Mutating a minibinder against a Desulfurococcus protein

The target was the dinitrogenase iron-molybdenum cofactor biosynthesis domain-containing protein from Desulfurococcus.

Target sequence: MRYVLFTMRDGRISGFKLASEVVLYNIEENKPEKSIRNTGIETLEELIEEYDTWLLFTREISGEDKELVEEMGVKVVVTSLETIDEVIGEFFTG

Starting minibinder: MALTEEEEREERRRKREKRREIWKVIGEEALLALLRALKEAGFTLKEQSEFMDAFVEEDPEAVIGILRAFGISVQ

All structures and binding outcomes here came from computer predictions, and none was measured.

Round 1. Tyrosines in place of the binder's Glu28 and Lys39, both in helix 2, ranked far lower than the starting design, which served as the reference. Tyr28 still lay against target Val77 but lacked glutamate's hydrogen bond to the Val78 backbone. Tyr39 traded lysine's bonds to the target's Gly89 and Glu90 backbone for one to Thr93. Binder Trp23 and Ile26 also lost backbone bonds to target Lys75, suggesting a wider disturbance.

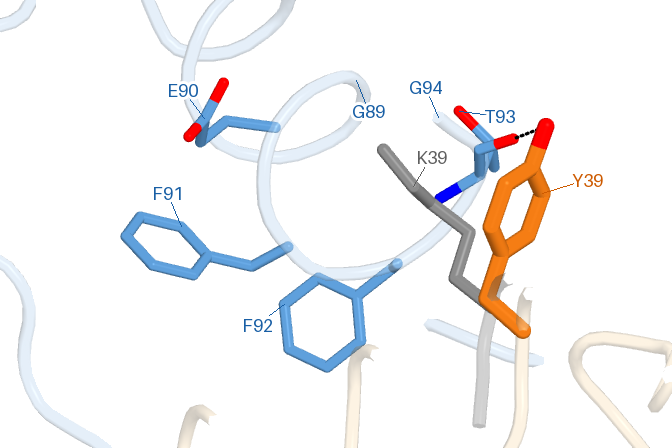
Tyrosine in place of Lys39 beside target Gly89 to Gly94, with the old side chain gray, the new one orange and target residues blue. The close-ups each come from a single predicted structure, whose polar contacts are dashed; the text follows the consensus of the predictions, so the two can differ.

Round 2. With tryptophan in place of the binder's Arg19 and arginine in place of Glu28, predicted binding was weaker. In helix 1, Trp19 gained packing against target Trp54 and Gly73 but gave up a salt bridge to Asp52 and a hydrogen bond to the Thr53 backbone. Arg28 missed the bond to target Val78. Either polar loss could have outweighed the added packing.

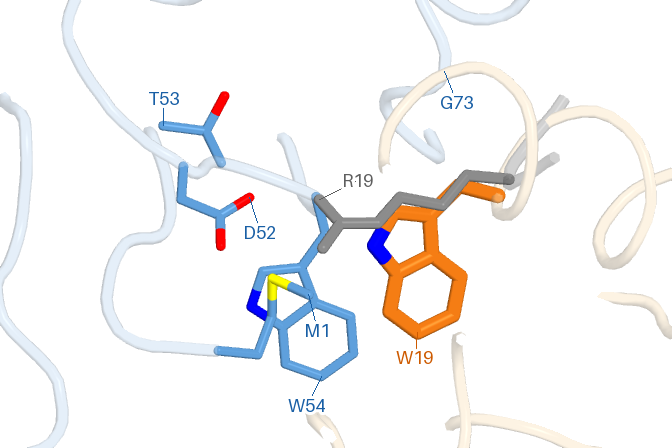
Tryptophan in place of Arg19, with target Met1, Asp52, Thr53, Trp54 and Gly73.

Round 3. Arginines in place of the binder's Leu32 and Lys39, with methionine in place of Gln48, left the ranking about the same and were not kept. Arg32 exchanged contact with target Val77 for a salt bridge to Glu90, while Arg39 bonded to the Phe91 backbone. In helix 3, Met48 rested on target Phe92 as glutamine had. Gains and losses may have balanced.

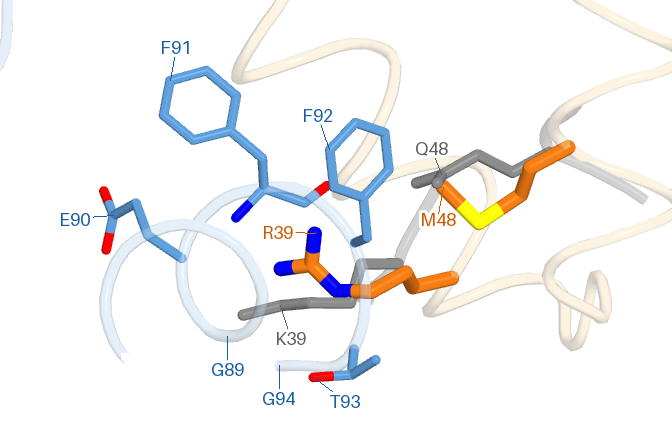
Arginine in place of Lys39 and methionine in place of Gln48, near target Gly89 to Gly94.

Round 4. Histidine in place of the binder's Arg20 and isoleucine in place of Glu28 underperformed in silico. His20 touched target Glu70 and Glu71 without arginine's hydrogen bond to the Glu71 backbone. Ile28 lay against target Lys75 and Val77, but its hydrocarbon side chain could not bond to Val78. Extra surface contact again seemed a poor exchange for polar contacts.

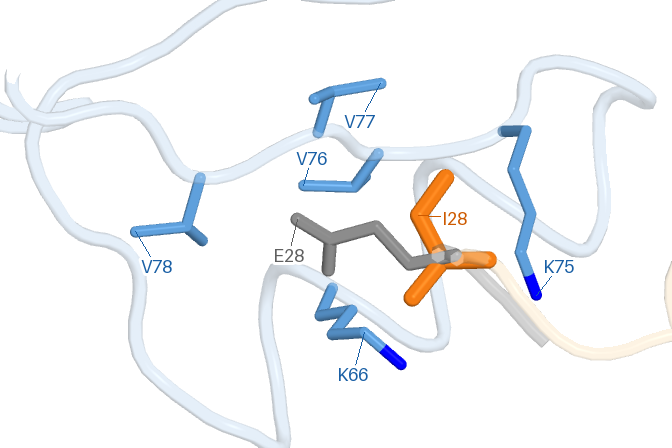
Isoleucine in place of Glu28, with target Lys66 and Lys75 to Val78.

Round 5. The binder received arginine in place of Lys39, glutamate in place of Gln48 and threonine in place of Asp53, a combination expected to reduce affinity. Arg39 kept a bond to the target's Glu90 backbone but lost Gly89 and Phe92. Thr53 still bonded to the target's Met1 backbone, though it no longer packed there. Glu48 put a negative charge against target Phe92, possibly a costly place to shed water.

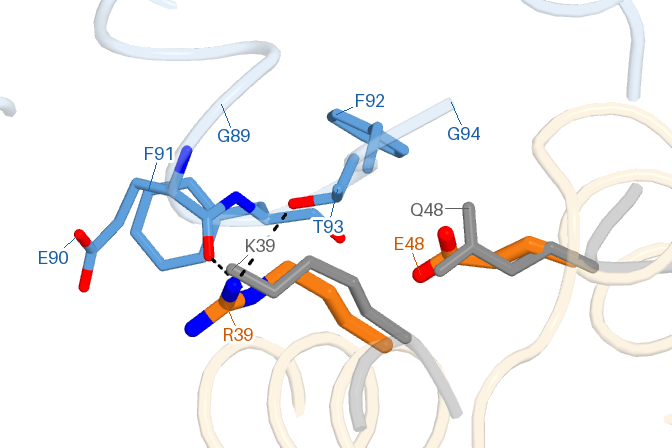
Arginine in place of Lys39 and glutamate in place of Gln48, beside target Gly89 to Gly94.

Round 6. Asparagines in place of the binder's Arg36 and Lys39, plus methionine in place of Ser49, ranked level with the reference, which was retained. Asn36 lost the salt bridge to target Glu90 but stayed on Phe91, and Asn39 bonded only to the Thr93 backbone. Met49 traded hydrogen bonds to target Met1 and Glu28 for packing on Ile27, Trp54 and Phe92. Either the lost bonds mattered little or the new contacts compensated.

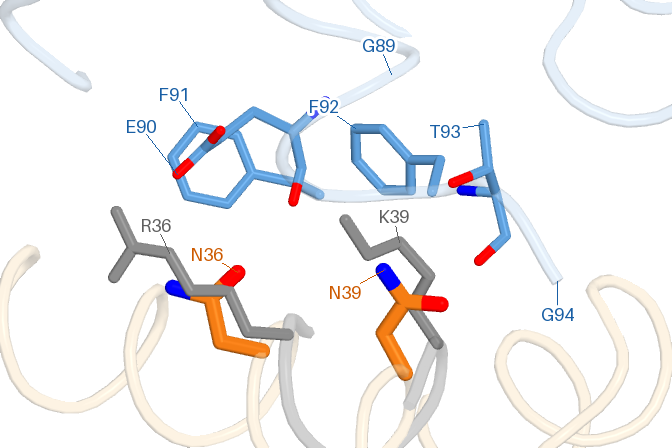
Asparagines in place of Arg36 and Lys39, with target Gly89 to Gly94.

Round 7. Predicted binding weakened with lysine in place of the binder's Arg20 and glycine in place of Arg36. Lys20 formed a salt bridge with target Glu71 instead of bonding to its backbone. Gly36 made no lasting contact, and binder Leu35 slipped off target Phe91. Since asparagine had been tolerated at position 36, losing the Phe91 packing, or glycine's tendency to loosen helices, may have mattered more than the missing charge.

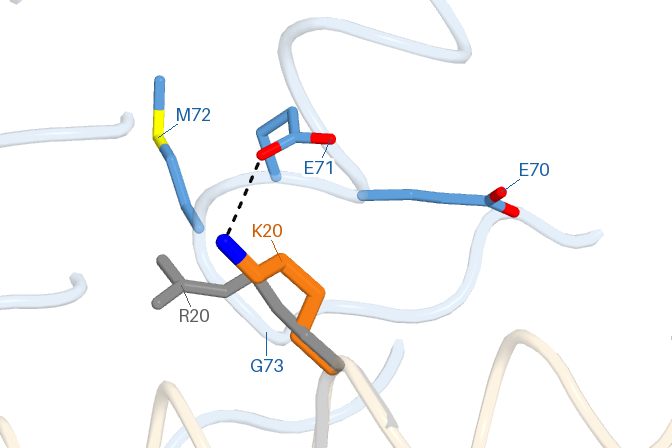
Lysine in place of Arg20, beside target Glu70 to Gly73.

Round 8. Aspartate in place of the binder's Lys39 and phenylalanine in place of Met52 ranked lower. Asp39 reached only target Thr93 and Gly94, and its charge was probably ill suited to the region around Glu90. Phe52 kept methionine's partners, target Met1 and Trp54, but binder Leu35 lost touch with Trp54, perhaps crowded out by the rigid ring.

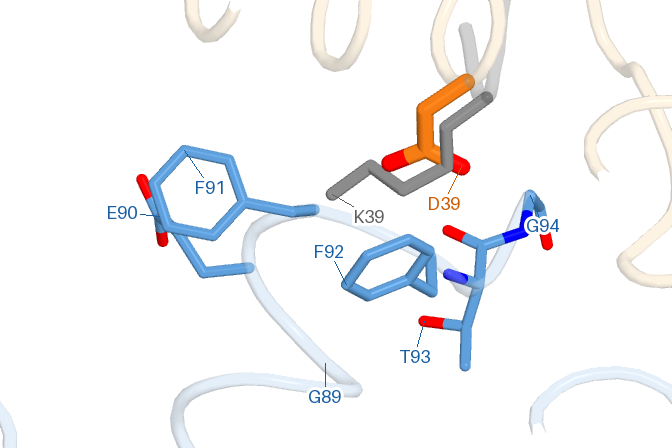
Aspartate in place of Lys39, with target Gly89 to Gly94.

Round 9. A design with tryptophan in place of the binder's Glu28 and valine in place of Leu32 underperformed the reference in silico. Trp28 spread across target Lys75, Val77 and Val78 but, like every earlier replacement there, lacked the hydrogen bond to Val78. Val32 kept leucine's partners, target Val77 and Phe91, although valine is shorter and less suited to a helix.

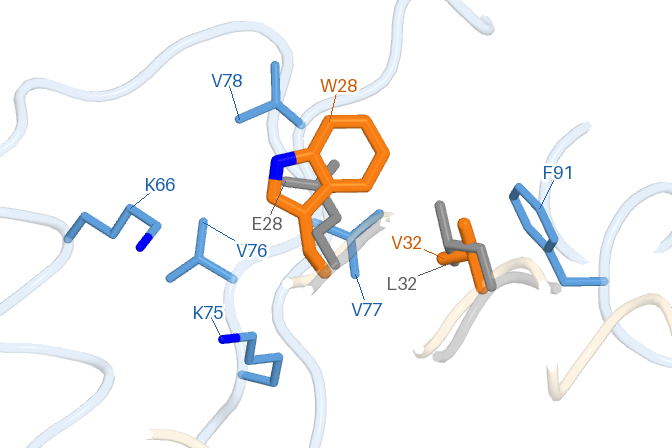
Tryptophan in place of Glu28 and valine in place of Leu32, near target Lys66, Lys75 to Val78 and Phe91.

Round 10. Tryptophan in place of the binder's Leu45 and phenylalanine in place of Gln48 made little difference to predicted binding, so the reference stayed. Trp45 left target Asn30, Phe92 and Thr93 for Arg2 and Glu28, remaining on Ile27. Phe48 added target Trp54 to its contact with Phe92. The rings apparently found room in this part of the interface without a net benefit.

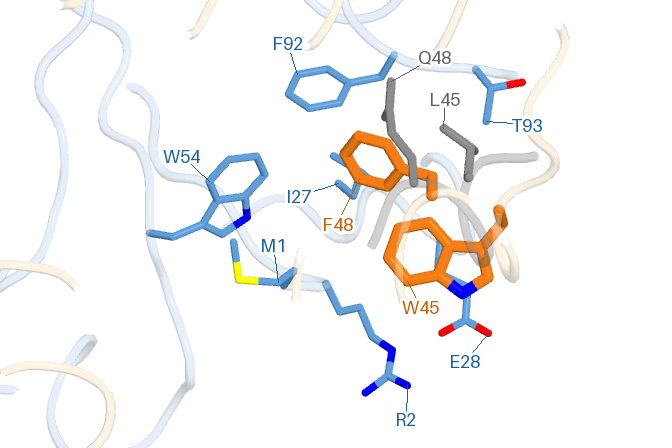
Tryptophan in place of Leu45 and phenylalanine in place of Gln48, with target Met1, Arg2, Ile27, Glu28, Trp54, Phe92 and Thr93.

Round 11. Phenylalanine in place of the binder's Arg20, valine in place of Leu31 and glutamate in place of Leu35 were together expected to reduce affinity sharply. Phe20 lost the bond to target Glu71, and Val31 shifted from Lys75 to Trp54. Leu35 had nestled among the target's Trp54, Phe91 and Phe92. Glu35 left Phe91 and placed a charge among aromatic rings, a likely penalty despite its new salt bridge to target Arg2.

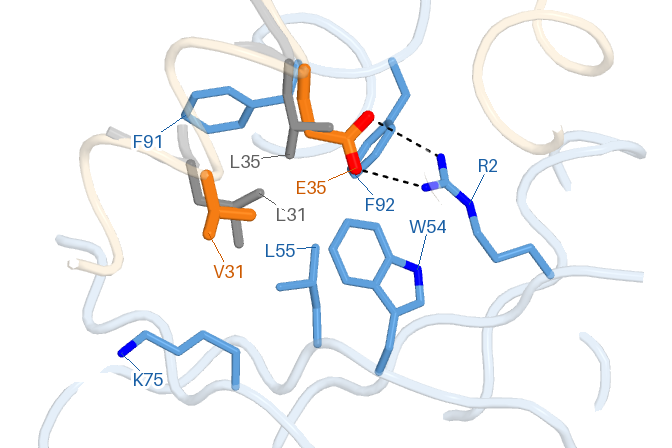
Glutamate in place of Leu35 and valine in place of Leu31, with target Arg2, Trp54, Leu55, Lys75, Phe91 and Phe92.

Round 12. The ranking fell with phenylalanine in place of the binder's Leu45 and tyrosine in place of Ser49. Phe45 kept leucine's contacts and added target Ile88. Tyr49 still bonded to target Glu28, but both it and binder Asp53 lacked the earlier bonds to the Met1 backbone. Two rings a helical turn apart may have hindered a close approach.

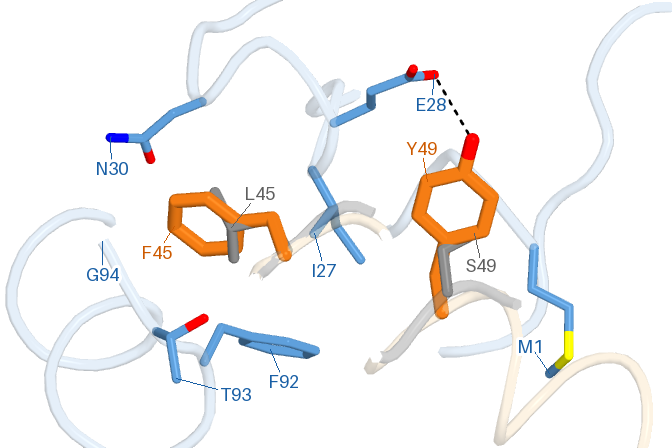
Phenylalanine in place of Leu45 and tyrosine in place of Ser49, near target Met1, Ile27, Glu28, Asn30 and Phe92 to Gly94.

Round 13. Valine in place of the binder's Ile26 and alanine in place of Leu45 outperformed the starting design in silico, and this variant became the reference. Val26, in the loop after helix 1, preserved the backbone bond to target Lys75. Ala45 only grazed the target's Ile27, Phe92 and Thr93, while binder Lys46 gained contact with target Glu28. Less bulk may have let helix 3 settle, but the contacts offered no clear explanation.

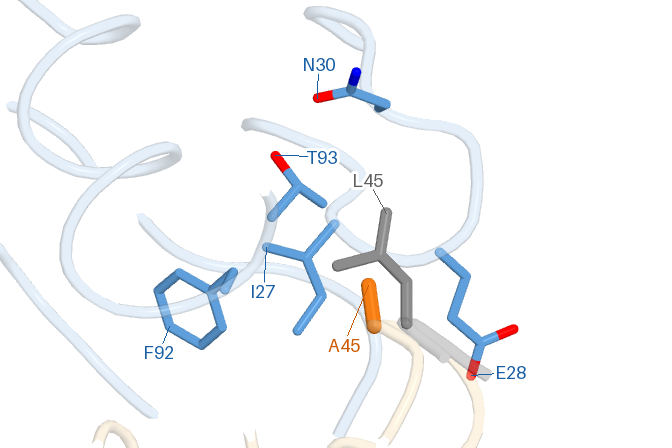
Alanine in place of Leu45, with target Ile27, Glu28, Asn30, Phe92 and Thr93.

Round 14. Predicted binding was stronger with lysine in place of the binder's Arg19, serine in place of Gly27 and glutamate in place of Asp53, and all were carried into a new reference. Lys19 kept the salt bridge to target Asp52 and added packing on Met1 and Trp54, plausibly combining a useful charge with a well-fitting hydrocarbon stem. Ser27, like glycine, only brushed target Lys75. Glu53 stayed on target Met1 but lost the backbone bond. Binder Phe43 also gained a backbone bond to target Thr93. No single mutation could be credited.

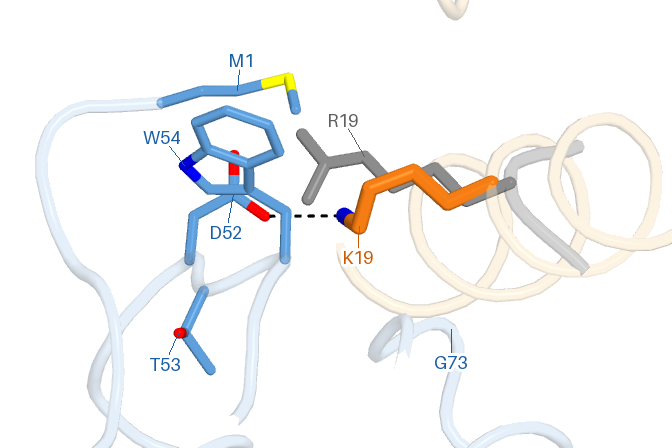
Lysine in place of Arg19, with target Met1, Asp52, Thr53, Trp54 and Gly73.

Round 15. Serine in place of the binder's Met1, arginine in place of Glu10 and aspartate in place of Glu53 ranked about even with the reference and were dropped. Positions 1 and 10 had no persistent target contact before or after. Asp53 regained its bond to target Met1 but sat near the like-charged target Asp52. This near tie suggested that glutamate had not driven the previous gain.

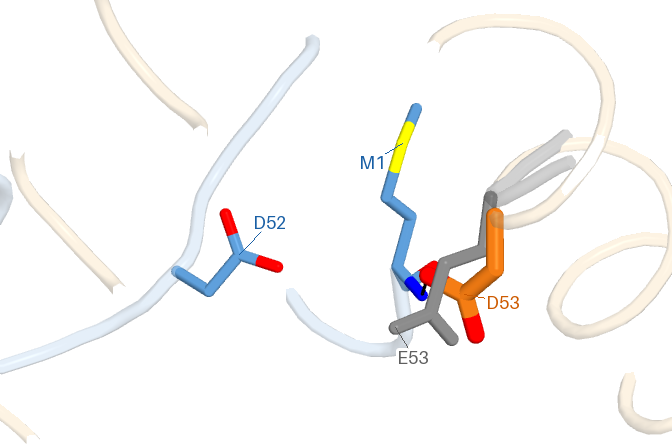
Aspartate in place of Glu53, beside target Met1 and Asp52.

Round 16. With valine in place of the binder's Trp23, phenylalanine in place of Leu32 and aspartate in place of Gln48, the design underperformed badly in silico. Val23 kept the backbone bond to target Lys75 but lost the indole ring's contact with Trp54 and the hydrogen bond to Gly73. Phe32 retained leucine's partners. In the reference, Gln48 bonded to the target's Phe91 and Thr93 backbone, whereas Asp48 scarcely reached Phe91 and Phe92. The losses at positions 23 and 48 were both plausible causes.

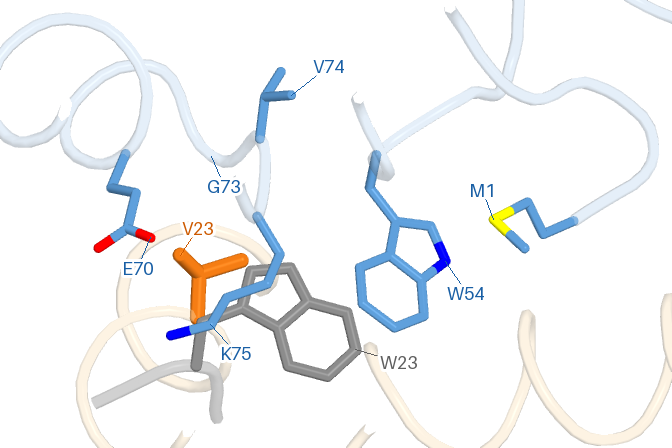
Valine in place of Trp23, with target Met1, Trp54, Glu70 and Gly73 to Lys75.

Round 17. Isoleucine in place of the binder's Ser49 and glutamine in place of Ala54 left predicted binding essentially unchanged and were not adopted. Ile49 replaced serine's hydrogen bonds to target Met1, Arg2 and Glu28 with packing on those residues and Ile27, apparently an even trade. Position 54 made no lasting target contact in either form.

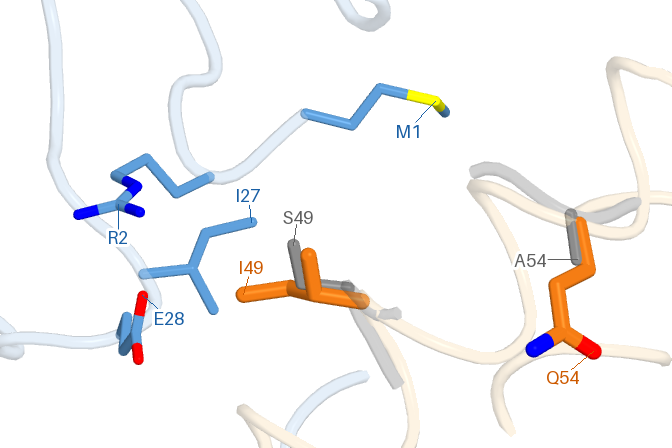
Isoleucine in place of Ser49 and glutamine in place of Ala54, with target Met1, Arg2, Ile27 and Glu28.

The best design overall came from round 14. It ranked higher than the start and carried Lys19, Val26, Ser27, Ala45 and Glu53.

Final minibinder: MALTEEEEREERRRKREKKREIWKVVSEEALLALLRALKEAGFTAKEQSEFMEAFVEEDPEAVIGILRAFGISVQ

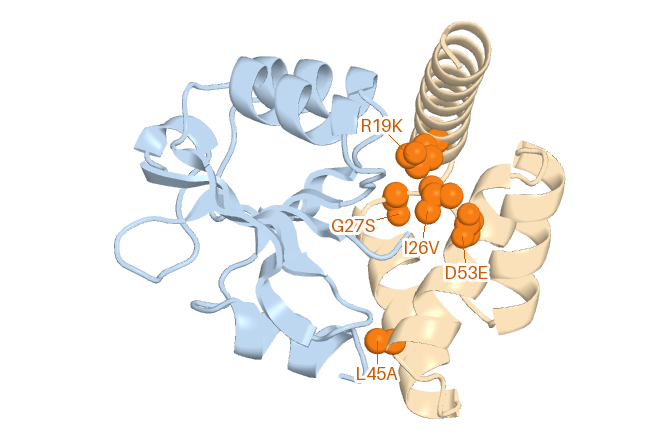
The final complex, with the target pale blue, the binder pale orange and side chains that differ from the start as orange spheres.

Because mutations always came in groups, the preferences of single positions remained inferences. The predictions favored a nonpolar core, with binder Trp23, Leu31, Leu32, Leu35 and Met52 covering the target's Trp54, Lys75, Val77, Phe91 and Phe92. Around it they favored binder Glu28 bonding to the target's Val78 backbone, Lys19 pairing with Asp52, Arg20 meeting Glu71, and a side chain at position 36 that reached Phe91. Small alanine suited binder position 45, and position 48 fared best uncharged. Position 49 accepted serine, methionine or isoleucine, and position 39 lysine, arginine or asparagine. The predictions argued against acidic residues at binder positions 35, 39 and 48, glycine at 36, shrinking Trp23, and trading the polar contacts at 19, 20 and 28 for extra bulk.